The target was a J domain-containing protein from Gammaproteobacteria.

Target sequence: MNELKGDLVAAENEINLLNSQLNYKKSTENNNLCDLDILGYEIHPSSHELRKRYKNLASIYHPDKGGSKVMMQRLNDAYEKLRRKVA

Starting nanobody, numbered sequentially rather than by an antibody scheme: QVQLVESGGGLVQAGGSLRLSCAASGSISSYNIEGWYRQAPGKQRELVATIFNRRGLEYADSVKGRFTISRDNAKNTVYLQMNSLKPEDTAVYYCRHILEGGSDLLDYWGQGTQVTVSS

A model of the two together, with the target as the first chain:
């Protein structure tokens, strides 16, 4: 009985891992996650709104203020793409 | 005002799993960036996973395929499912919420929860 419990826990851990790997693959297949989502818009904002939101987020993500280099790079990339589509 | 309460940390053997929770109290915002960061002893705090506007996802390379971030909108709670844990995952894990507060963004951090992975 105790060996079966150990096997069950190991199986549950493996199932959880496989599910995490499947979920990650699905998220990367939608890899053009909307740059609008990073800036917080459902439709393209004005250039003024976009720049203001970018500056706010850049201040938050800046490494000097406990930010993240990864998040800062992702933000910069999204902003540059959205800026080029200004309406 | 928003307060963040992390739970679910603890001691686990390598290869095991833990699920962290971050319950947020306060008003719901139309703009949300929610995430998990971690800080190991002697290291800088680093991003683990984040959700943009409840749908966009980003993961640190070191956790891709092992960790899953998700949220329960009804409970206003963000989760981090951590699988196949390694000793290198040992750290204090912090949740972070960035929300609209009028014309500005507000940046909230939780108090942190310890995760320890033994070999």
């Amino acid at each position: 009985m105790n060996e079966l419990k150990g096997d069950l826990v190991a199986a549950e851990n493996e199932i959880n891992l496989l599910n995490s790997q499947l979920n990650y693959k699905k998220s990367t297949e939608n890899n053009n996650l909307c740059d609008l989502d990073i800036l917080g818009y459902e439709i393209h904002p004005s250039s003024h709104e976009l720049r203001k939101r970018y500056k706010n987020l850049a201040s938050i993500y800046h490494p000097d203020k406990g930010g993240s280099k990864v998040m800062m790079q992702r933000l910069n990339d999204a902003y540059e793409k959205l800026r080029r589509k200004v309406a | 005002q928003v307060q963040l309460v992390e739970s679910g940390g603890g001691l686990v053997q390598a290869g095991g799993s833990l699920r962290l929770s971050c319950a947020a109290s306060g008003s719901i915002s139309s703009y949300n960036i929610e995430g998990w960061y971690r800080q190991a002893p002697g290291k800088q705090r680093e991003l683990v996973a984040t959700i943009f506007n409840r749908r966009g996802l980003e993961y640190a390379d070191s956790v891709k395929g092992r960790f899953t971030i998700s949220r329960d909108n009804a409970k206003n709670t963000v989760y981090l499912q951590m699988n196949s844990l390694k000793p290198e995952d040992t750290a204090v894990y912090y949740c972070r919420h960035i929300l609209e507060g009028g014309s500005d963004l507000l940046d909230y951090w939780g108090q942190g929860t310890q995760v320890t992975v033994s070999s």

All structures and binding outcomes described here were predicted by computer, and none was measured.

The first candidate carried Gly56→Ser + Ile98→Pro. In the binder's CDR2, Gly56 had only grazed target Leu33 and Asp37, while Ile98 in CDR3 had rested against target Ile60 and Tyr61. The pair was predicted to impair binding, so the starting nanobody remained the working design. No reliable binding pose emerged. Proline may have distorted CDR3, although this candidate could not separate the two changes.

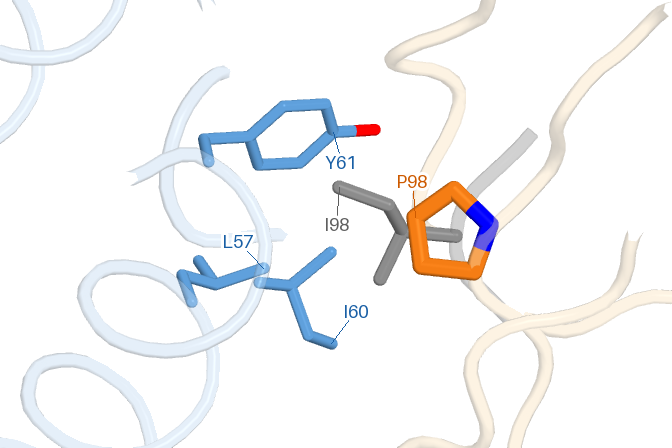
Ile98→Pro, with the old side chain in gray, the new one in orange and target Leu57, Ile60 and Tyr61 in blue. Dashes in these pictures mark polar contacts in a single prediction; some don't hold up in repeat predictions, and the text doesn't count them.

Gly56→Trp + Leu105→Tyr replaced the same glycine and a CDR3 leucine that had lain along a target helix, against Arg53, Asn56, Leu57 and Ile60. Predicted binding stayed about level, and neither change was kept. Trp56 reached target Tyr24, Cys34, Asp37 and Ile38, while Tyr105 retained the leucine's partners and hydrogen-bonded to Arg53. However, the pose shifted and binder Leu47 lost target Val70 and Met71, so gains and losses may have cancelled.

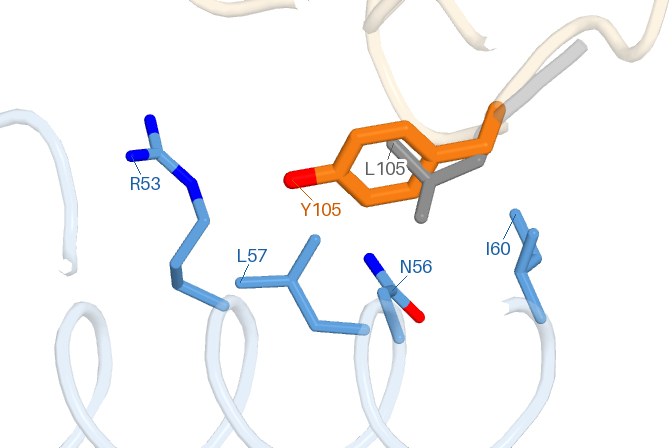
Leu105→Tyr beside target Arg53, Asn56, Leu57 and Ile60, with the old binder overlaid on the new pose.

Next came Tyr31→Lys + Phe52→Leu. Tyr31 in CDR1 had hydrogen-bonded to the backbone of target Ile38 and touched Leu39, Gly40, Arg53 and Leu57; Phe52 in CDR2 had covered target Asp37, Ile38 and Met71. The candidate was predicted to bind much as before and was set aside. Lys31 found no stable partner, and Leu52 met target Leu33 and Met71, suggesting that neither aromatic ring was indispensable.

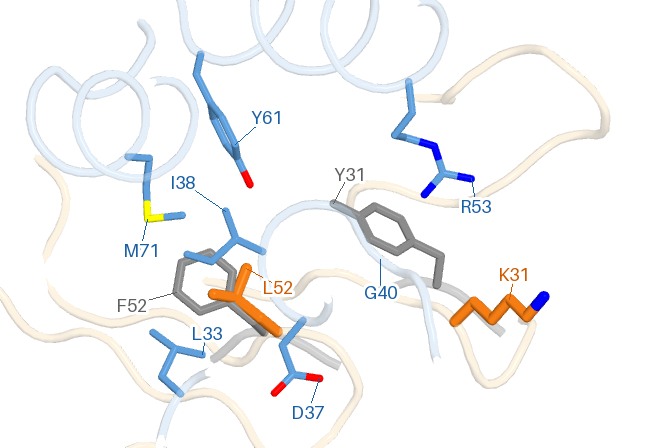
Tyr31→Lys + Phe52→Leu among target Leu33, Asp37, Ile38, Gly40, Arg53 and Met71.

Gly56→Ser was then tried alone, where glycine had skimmed target Leu33 and Asp37. It was predicted to improve binding and entered the working design. Ser56 sat against target Cys34 and Asp37 and hydrogen-bonded to the latter, while binder Asn53 gained contact with Asp37 and Gly40. A small hydroxyl side chain probably suited the exposed carboxylate. This result also pointed to proline as the first candidate's liability.

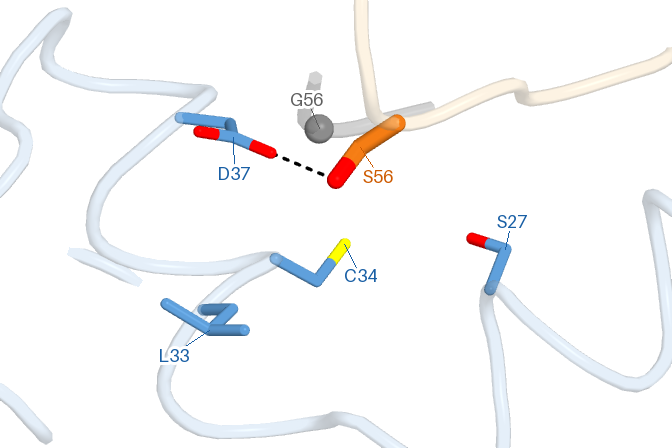
Gly56→Ser near target Ser27, Leu33, Cys34 and Asp37.

Ile98→Phe + Leu105→Glu altered two hydrophobic CDR3 residues, the first having touched target Ile60 and Tyr61, the second Arg53, Asn56, Leu57 and Ile60. Together they were predicted to diminish binding sharply and were discarded. The binder could no longer be placed with confidence. Crowding by the ring, a charge beside nonpolar target residues, or both could have been responsible.

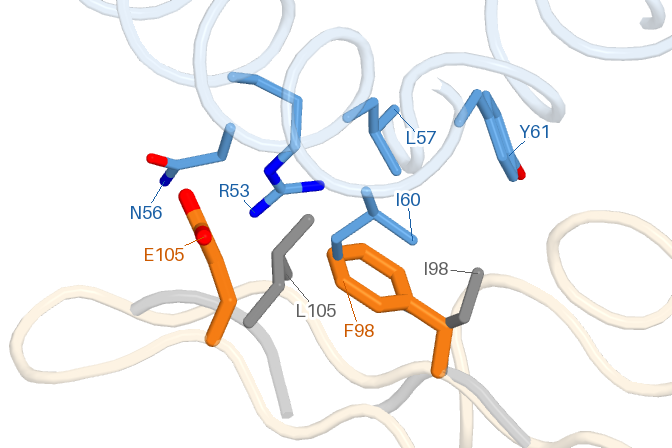
Ile98→Phe + Leu105→Glu overlaid on the earlier pose, with target Arg53, Asn56, Leu57, Ile60 and Tyr61.

In CDR2, Arg55→Gln replaced a residue that had formed a salt bridge with target Asp37. Predicted binding was essentially unchanged, and arginine stayed. Gln55 and its neighbor Arg54 now hydrogen-bonded to Asp37 through their backbones, which may have compensated for the missing charge pair.

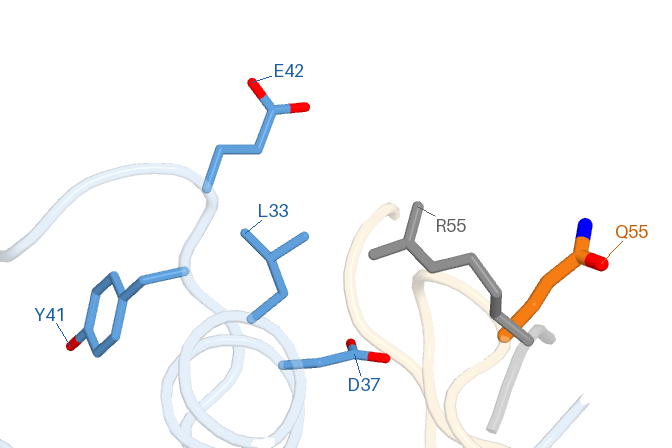
Arg55→Gln near target Leu33, Asp37, Tyr41 and Glu42.

Another CDR3 candidate combined Ile98→Phe + Ser103→Ile. Ile98 had leaned on target Ile60 and Tyr61, whereas Ser103 had only brushed Lys52 and Asn56. The combination was predicted to impair binding severely and was dropped. It gave no trustworthy pose. Phe98 had now appeared in two heavy losses, hinting at too little room for a ring, but it was never tested alone.

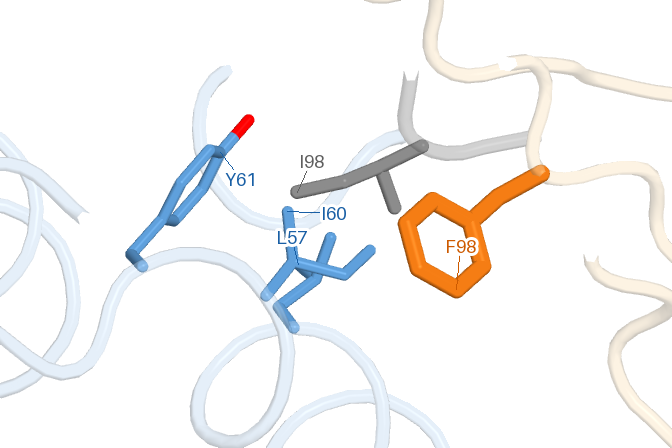
Ile98→Phe facing target Leu57, Ile60 and Tyr61.

With Ser103→Lys + Leu105→Ile, the changes fell on the serine near target Lys52 and Asn56 and the leucine spanning the helix from Arg53 to Ile60. This candidate was predicted to diminish binding and went no further. Lys103 scarcely reached Asn56, and Ile105 held Asn56 and Ile60 but lost Arg53 and Leu57. Isoleucine branches closer to the backbone than leucine, so shape may have mattered as well as hydrophobicity.

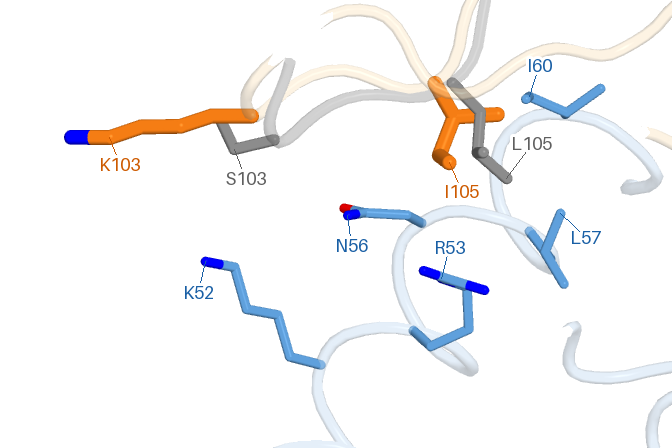
Ser103→Lys + Leu105→Ile along target Lys52, Arg53, Asn56, Leu57 and Ile60.

Asp107→Ser shortened a CDR3 side chain that had pressed against target Ile60. The change was predicted to impair binding, so aspartate was retained. Serine made only glancing contact with Ile60, which suggested that even a charged residue could supply useful packing beside a hydrophobic one.

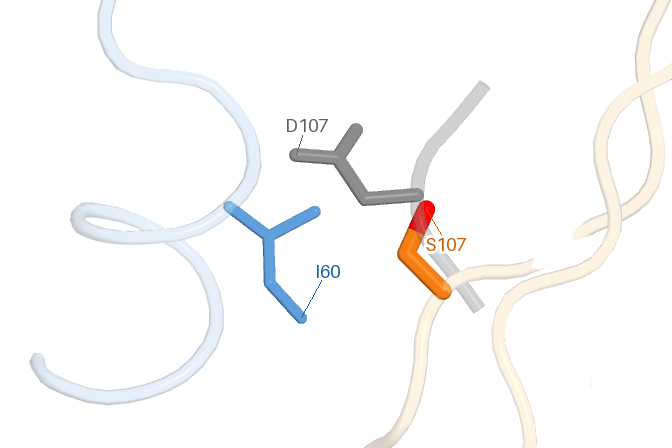
Asp107→Ser next to target Ile60.

The following candidate was Glu58→Ser + Leu105→Gln. Glu58 in CDR2 had formed a salt bridge with target Arg74, and Leu105 had covered Arg53, Asn56, Leu57 and Ile60. Predicted to diminish binding greatly, the pair was rejected. There was no dependable pose to inspect, but weakening two separate parts of the interface at once was a plausible cause.

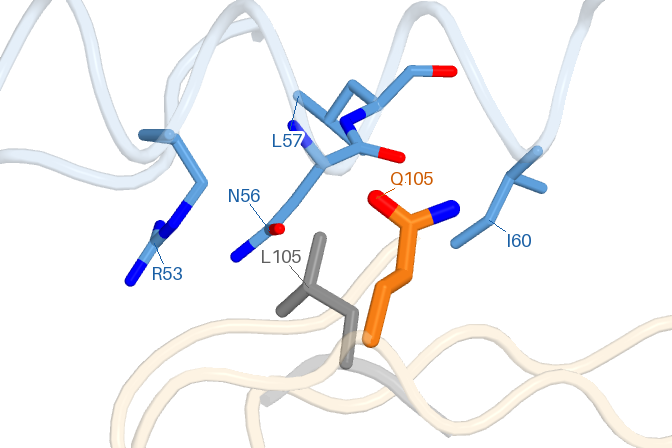
Leu105→Gln overlaid on the earlier pose, with target Arg53, Asn56, Leu57 and Ile60.

Leu105→Gln by itself isolated the leucine's contact with that target helix. It was predicted to impair binding and was not adopted. Like isoleucine, glutamine kept target Asn56 and Ile60 while losing Arg53 and Leu57; its polar amide was probably a poor partner for Leu57. The steeper loss in the preceding pair implied that Ser58 had added to the damage.

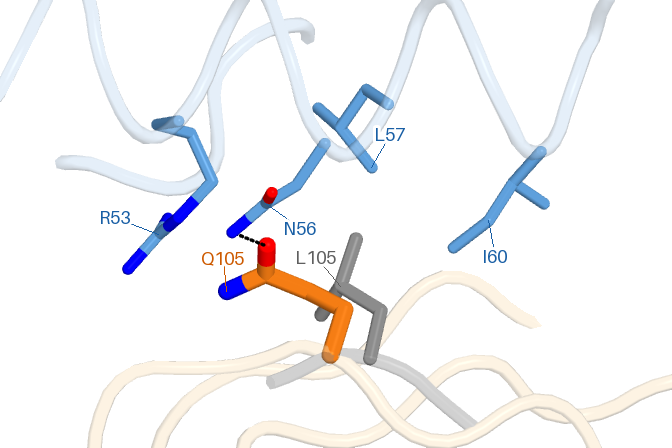
Leu105→Gln against target Arg53, Asn56, Leu57 and Ile60.

Leu105→Phe + Asp107→His exchanged two residues that had shared target Ile60, with the leucine also reaching Arg53, Asn56 and Leu57. These changes were predicted to diminish binding steeply, and the working design stood. No convincing complex was obtained. Two new rings may have crowded Ile60, though the earlier tolerance of Tyr105 alongside Trp56 argued against blaming bulk at position 105 alone.

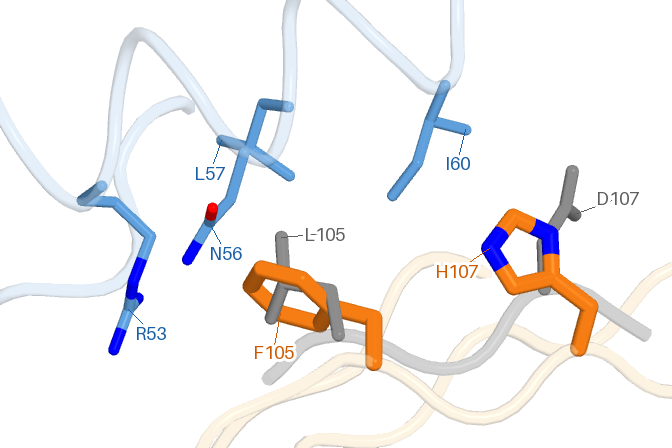
Leu105→Phe + Asp107→His beside target Arg53, Asn56, Leu57 and Ile60.

The binder's Leu57→Tyr changed a CDR2 residue with no lasting target contact. It made no appreciable difference to predicted binding and was left out. Tyrosine found no steady partner either, so this position appeared to contribute little to the interface.

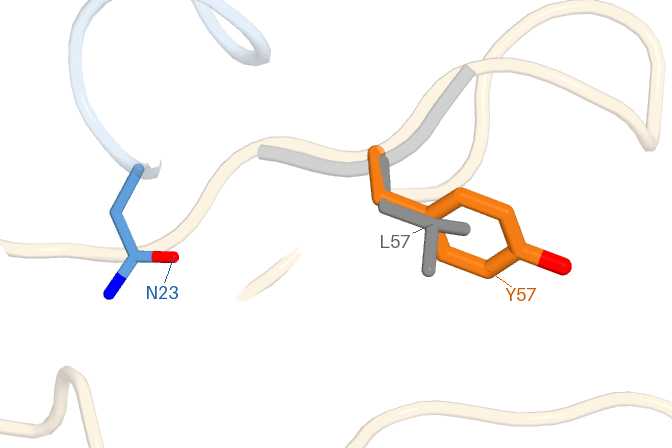
Binder Leu57→Tyr with target Asn23.

Tyr31→Thr + Arg55→Gly shrank two large side chains. Tyr31 had bonded to the backbone of target Ile38 and touched Leu39, Gly40 and Arg53, while Arg55 had paired with Asp37. The candidate was predicted to boost binding and became the working design. Thr31 only grazed Gly40 and Arg53, but the backbones of binder Asn53, Arg54 and Gly55 all hydrogen-bonded to Asp37. Glycine's flexibility may have let CDR2 curl around the carboxylate, although neither change was tested separately.

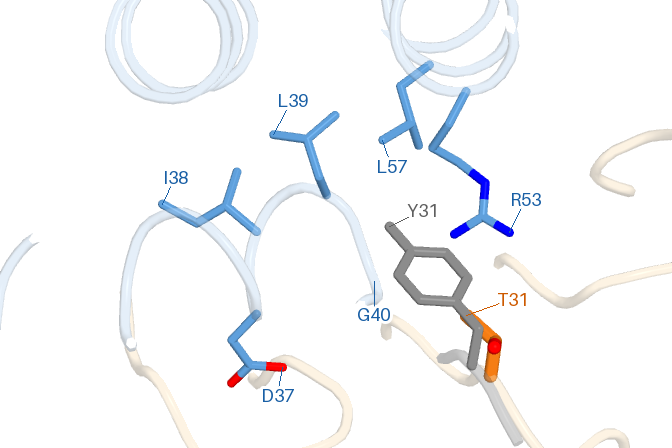
Tyr31→Thr near target Ile38, Leu39, Gly40 and Arg53.

Ile33→Leu + Asn53→Leu followed. Ile33 in CDR1 had lightly touched target Ile38, Leu57 and Tyr61, and Asn53 had offered its backbone to Asp37. The pair was predicted to impair binding heavily and was abandoned. Leu33 still brushed Tyr61 and Leu53 preserved the backbone bond, so the contacts did not explain a loss this large.

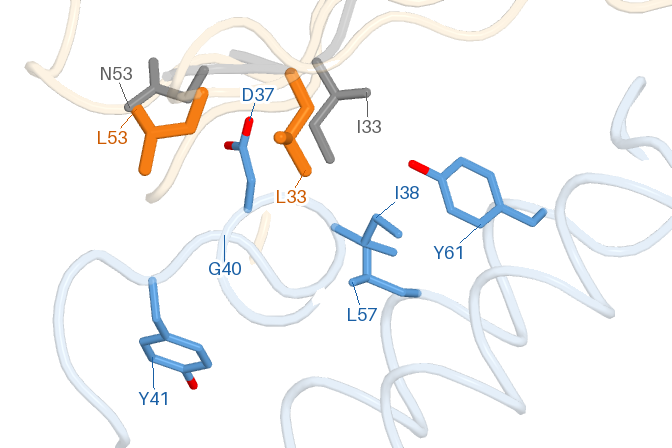
Ile33→Leu + Asn53→Leu among target Asp37, Ile38, Leu57 and Tyr61.

Gly55→Thr put a side chain on the residue whose backbone had bonded to target Asp37. This was predicted to diminish binding, and glycine remained. Threonine made its own hydrogen bond to Asp37, but those from the backbones of binder Asn53 and Arg54 disappeared. A branched residue probably fitted this turn less well than glycine.

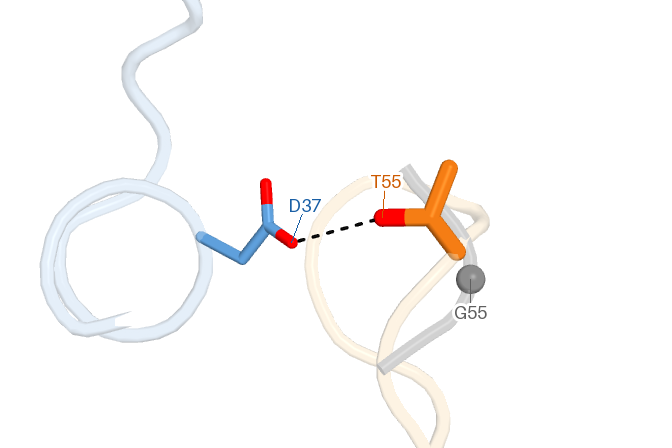
Gly55→Thr at target Asp37, with the old binder overlaid on the new pose.

Glu58→Ile replaced the glutamate that had lain against target Arg74 and formed a salt bridge with it. The change was predicted to improve binding and joined the working design. Ile58 stayed against Arg74 and also reached target Met71. Nonpolar packing on methionine and the arginine's hydrocarbon stem apparently outweighed the charge pair, something the small, polar serine tried earlier was unlikely to offer.

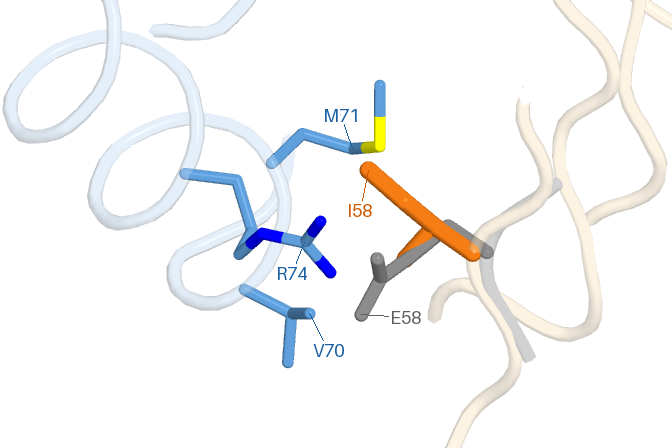
Glu58→Ile beside target Val70, Met71 and Arg74.

Thr31→Ile changed a CDR1 residue that by then hydrogen-bonded to target Arg53. Predicted binding held roughly steady, so threonine was kept. Ile31 merely skimmed target Gly40, and binder Asp107 lost contact with Ile60. The threonine's hydrogen bond therefore seemed dispensable, and packing on Ile60 might not have been the whole of Asp107's value.

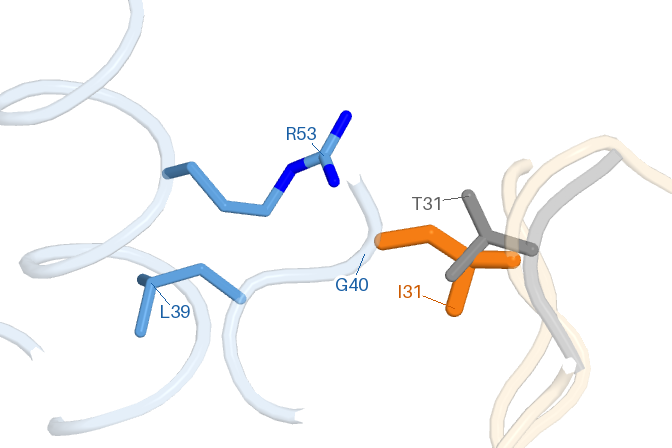
Thr31→Ile near target Leu39, Gly40 and Arg53, with the old binder overlaid on the new pose.

The best design overall carried Tyr31→Thr + Arg55→Gly + Gly56→Ser + Glu58→Ile. Together these changes were predicted to boost binding greatly over the starting nanobody, with moderate confidence in the modelled interface.

Final sequence: QVQLVESGGGLVQAGGSLRLSCAASGSISSTNIEGWYRQAPGKQRELVATIFNRGSLIYADSVKGRFTISRDNAKNTVYLQMNSLKPEDTAVYYCRHILEGGSDLLDYWGQGTQVTVSS

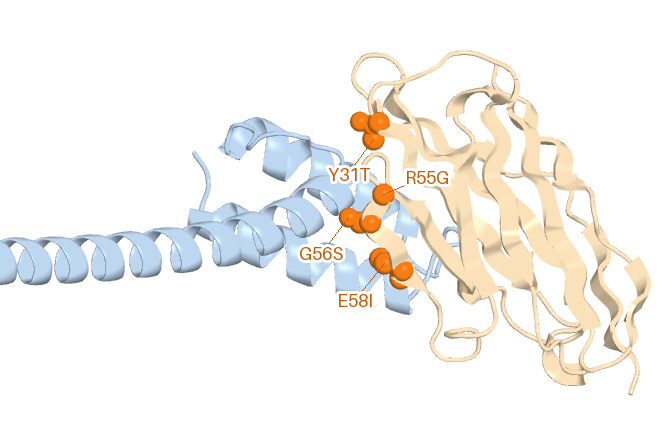
The final complex, with the target in pale blue, the binder in pale orange and side chains that differ from the start as orange spheres.

The predictions favored a binder whose CDR2 cradled target Asp37 with backbone hydrogen bonds from positions 53 to 56, with flexible glycine at 55 and a small hydroxyl side chain at 56. Around target Met71 they favored packing by binder Leu47, Thr50, Phe52 and Ile58, with a nonpolar residue at 58 preferred to a salt bridge with Arg74. Along the target helix from Arg53 to Tyr61, they favored the original CDR3: aliphatic Ile98 and Leu105, supported by Asp107, by Arg96 bonding to the backbone of target Ile60, and by Glu100 pairing with target Arg53. Binder positions 31 and 57 appeared more forgiving.

The clearest changes to avoid were threonine at 55, glutamine at 105 and serine at 107, each predicted to impair binding alone. Proline or phenylalanine at 98, glutamate, isoleucine or phenylalanine at 105, serine at 58 and leucines at 33 and 53 were disfavored only within pairs, so their individual effects remained less certain.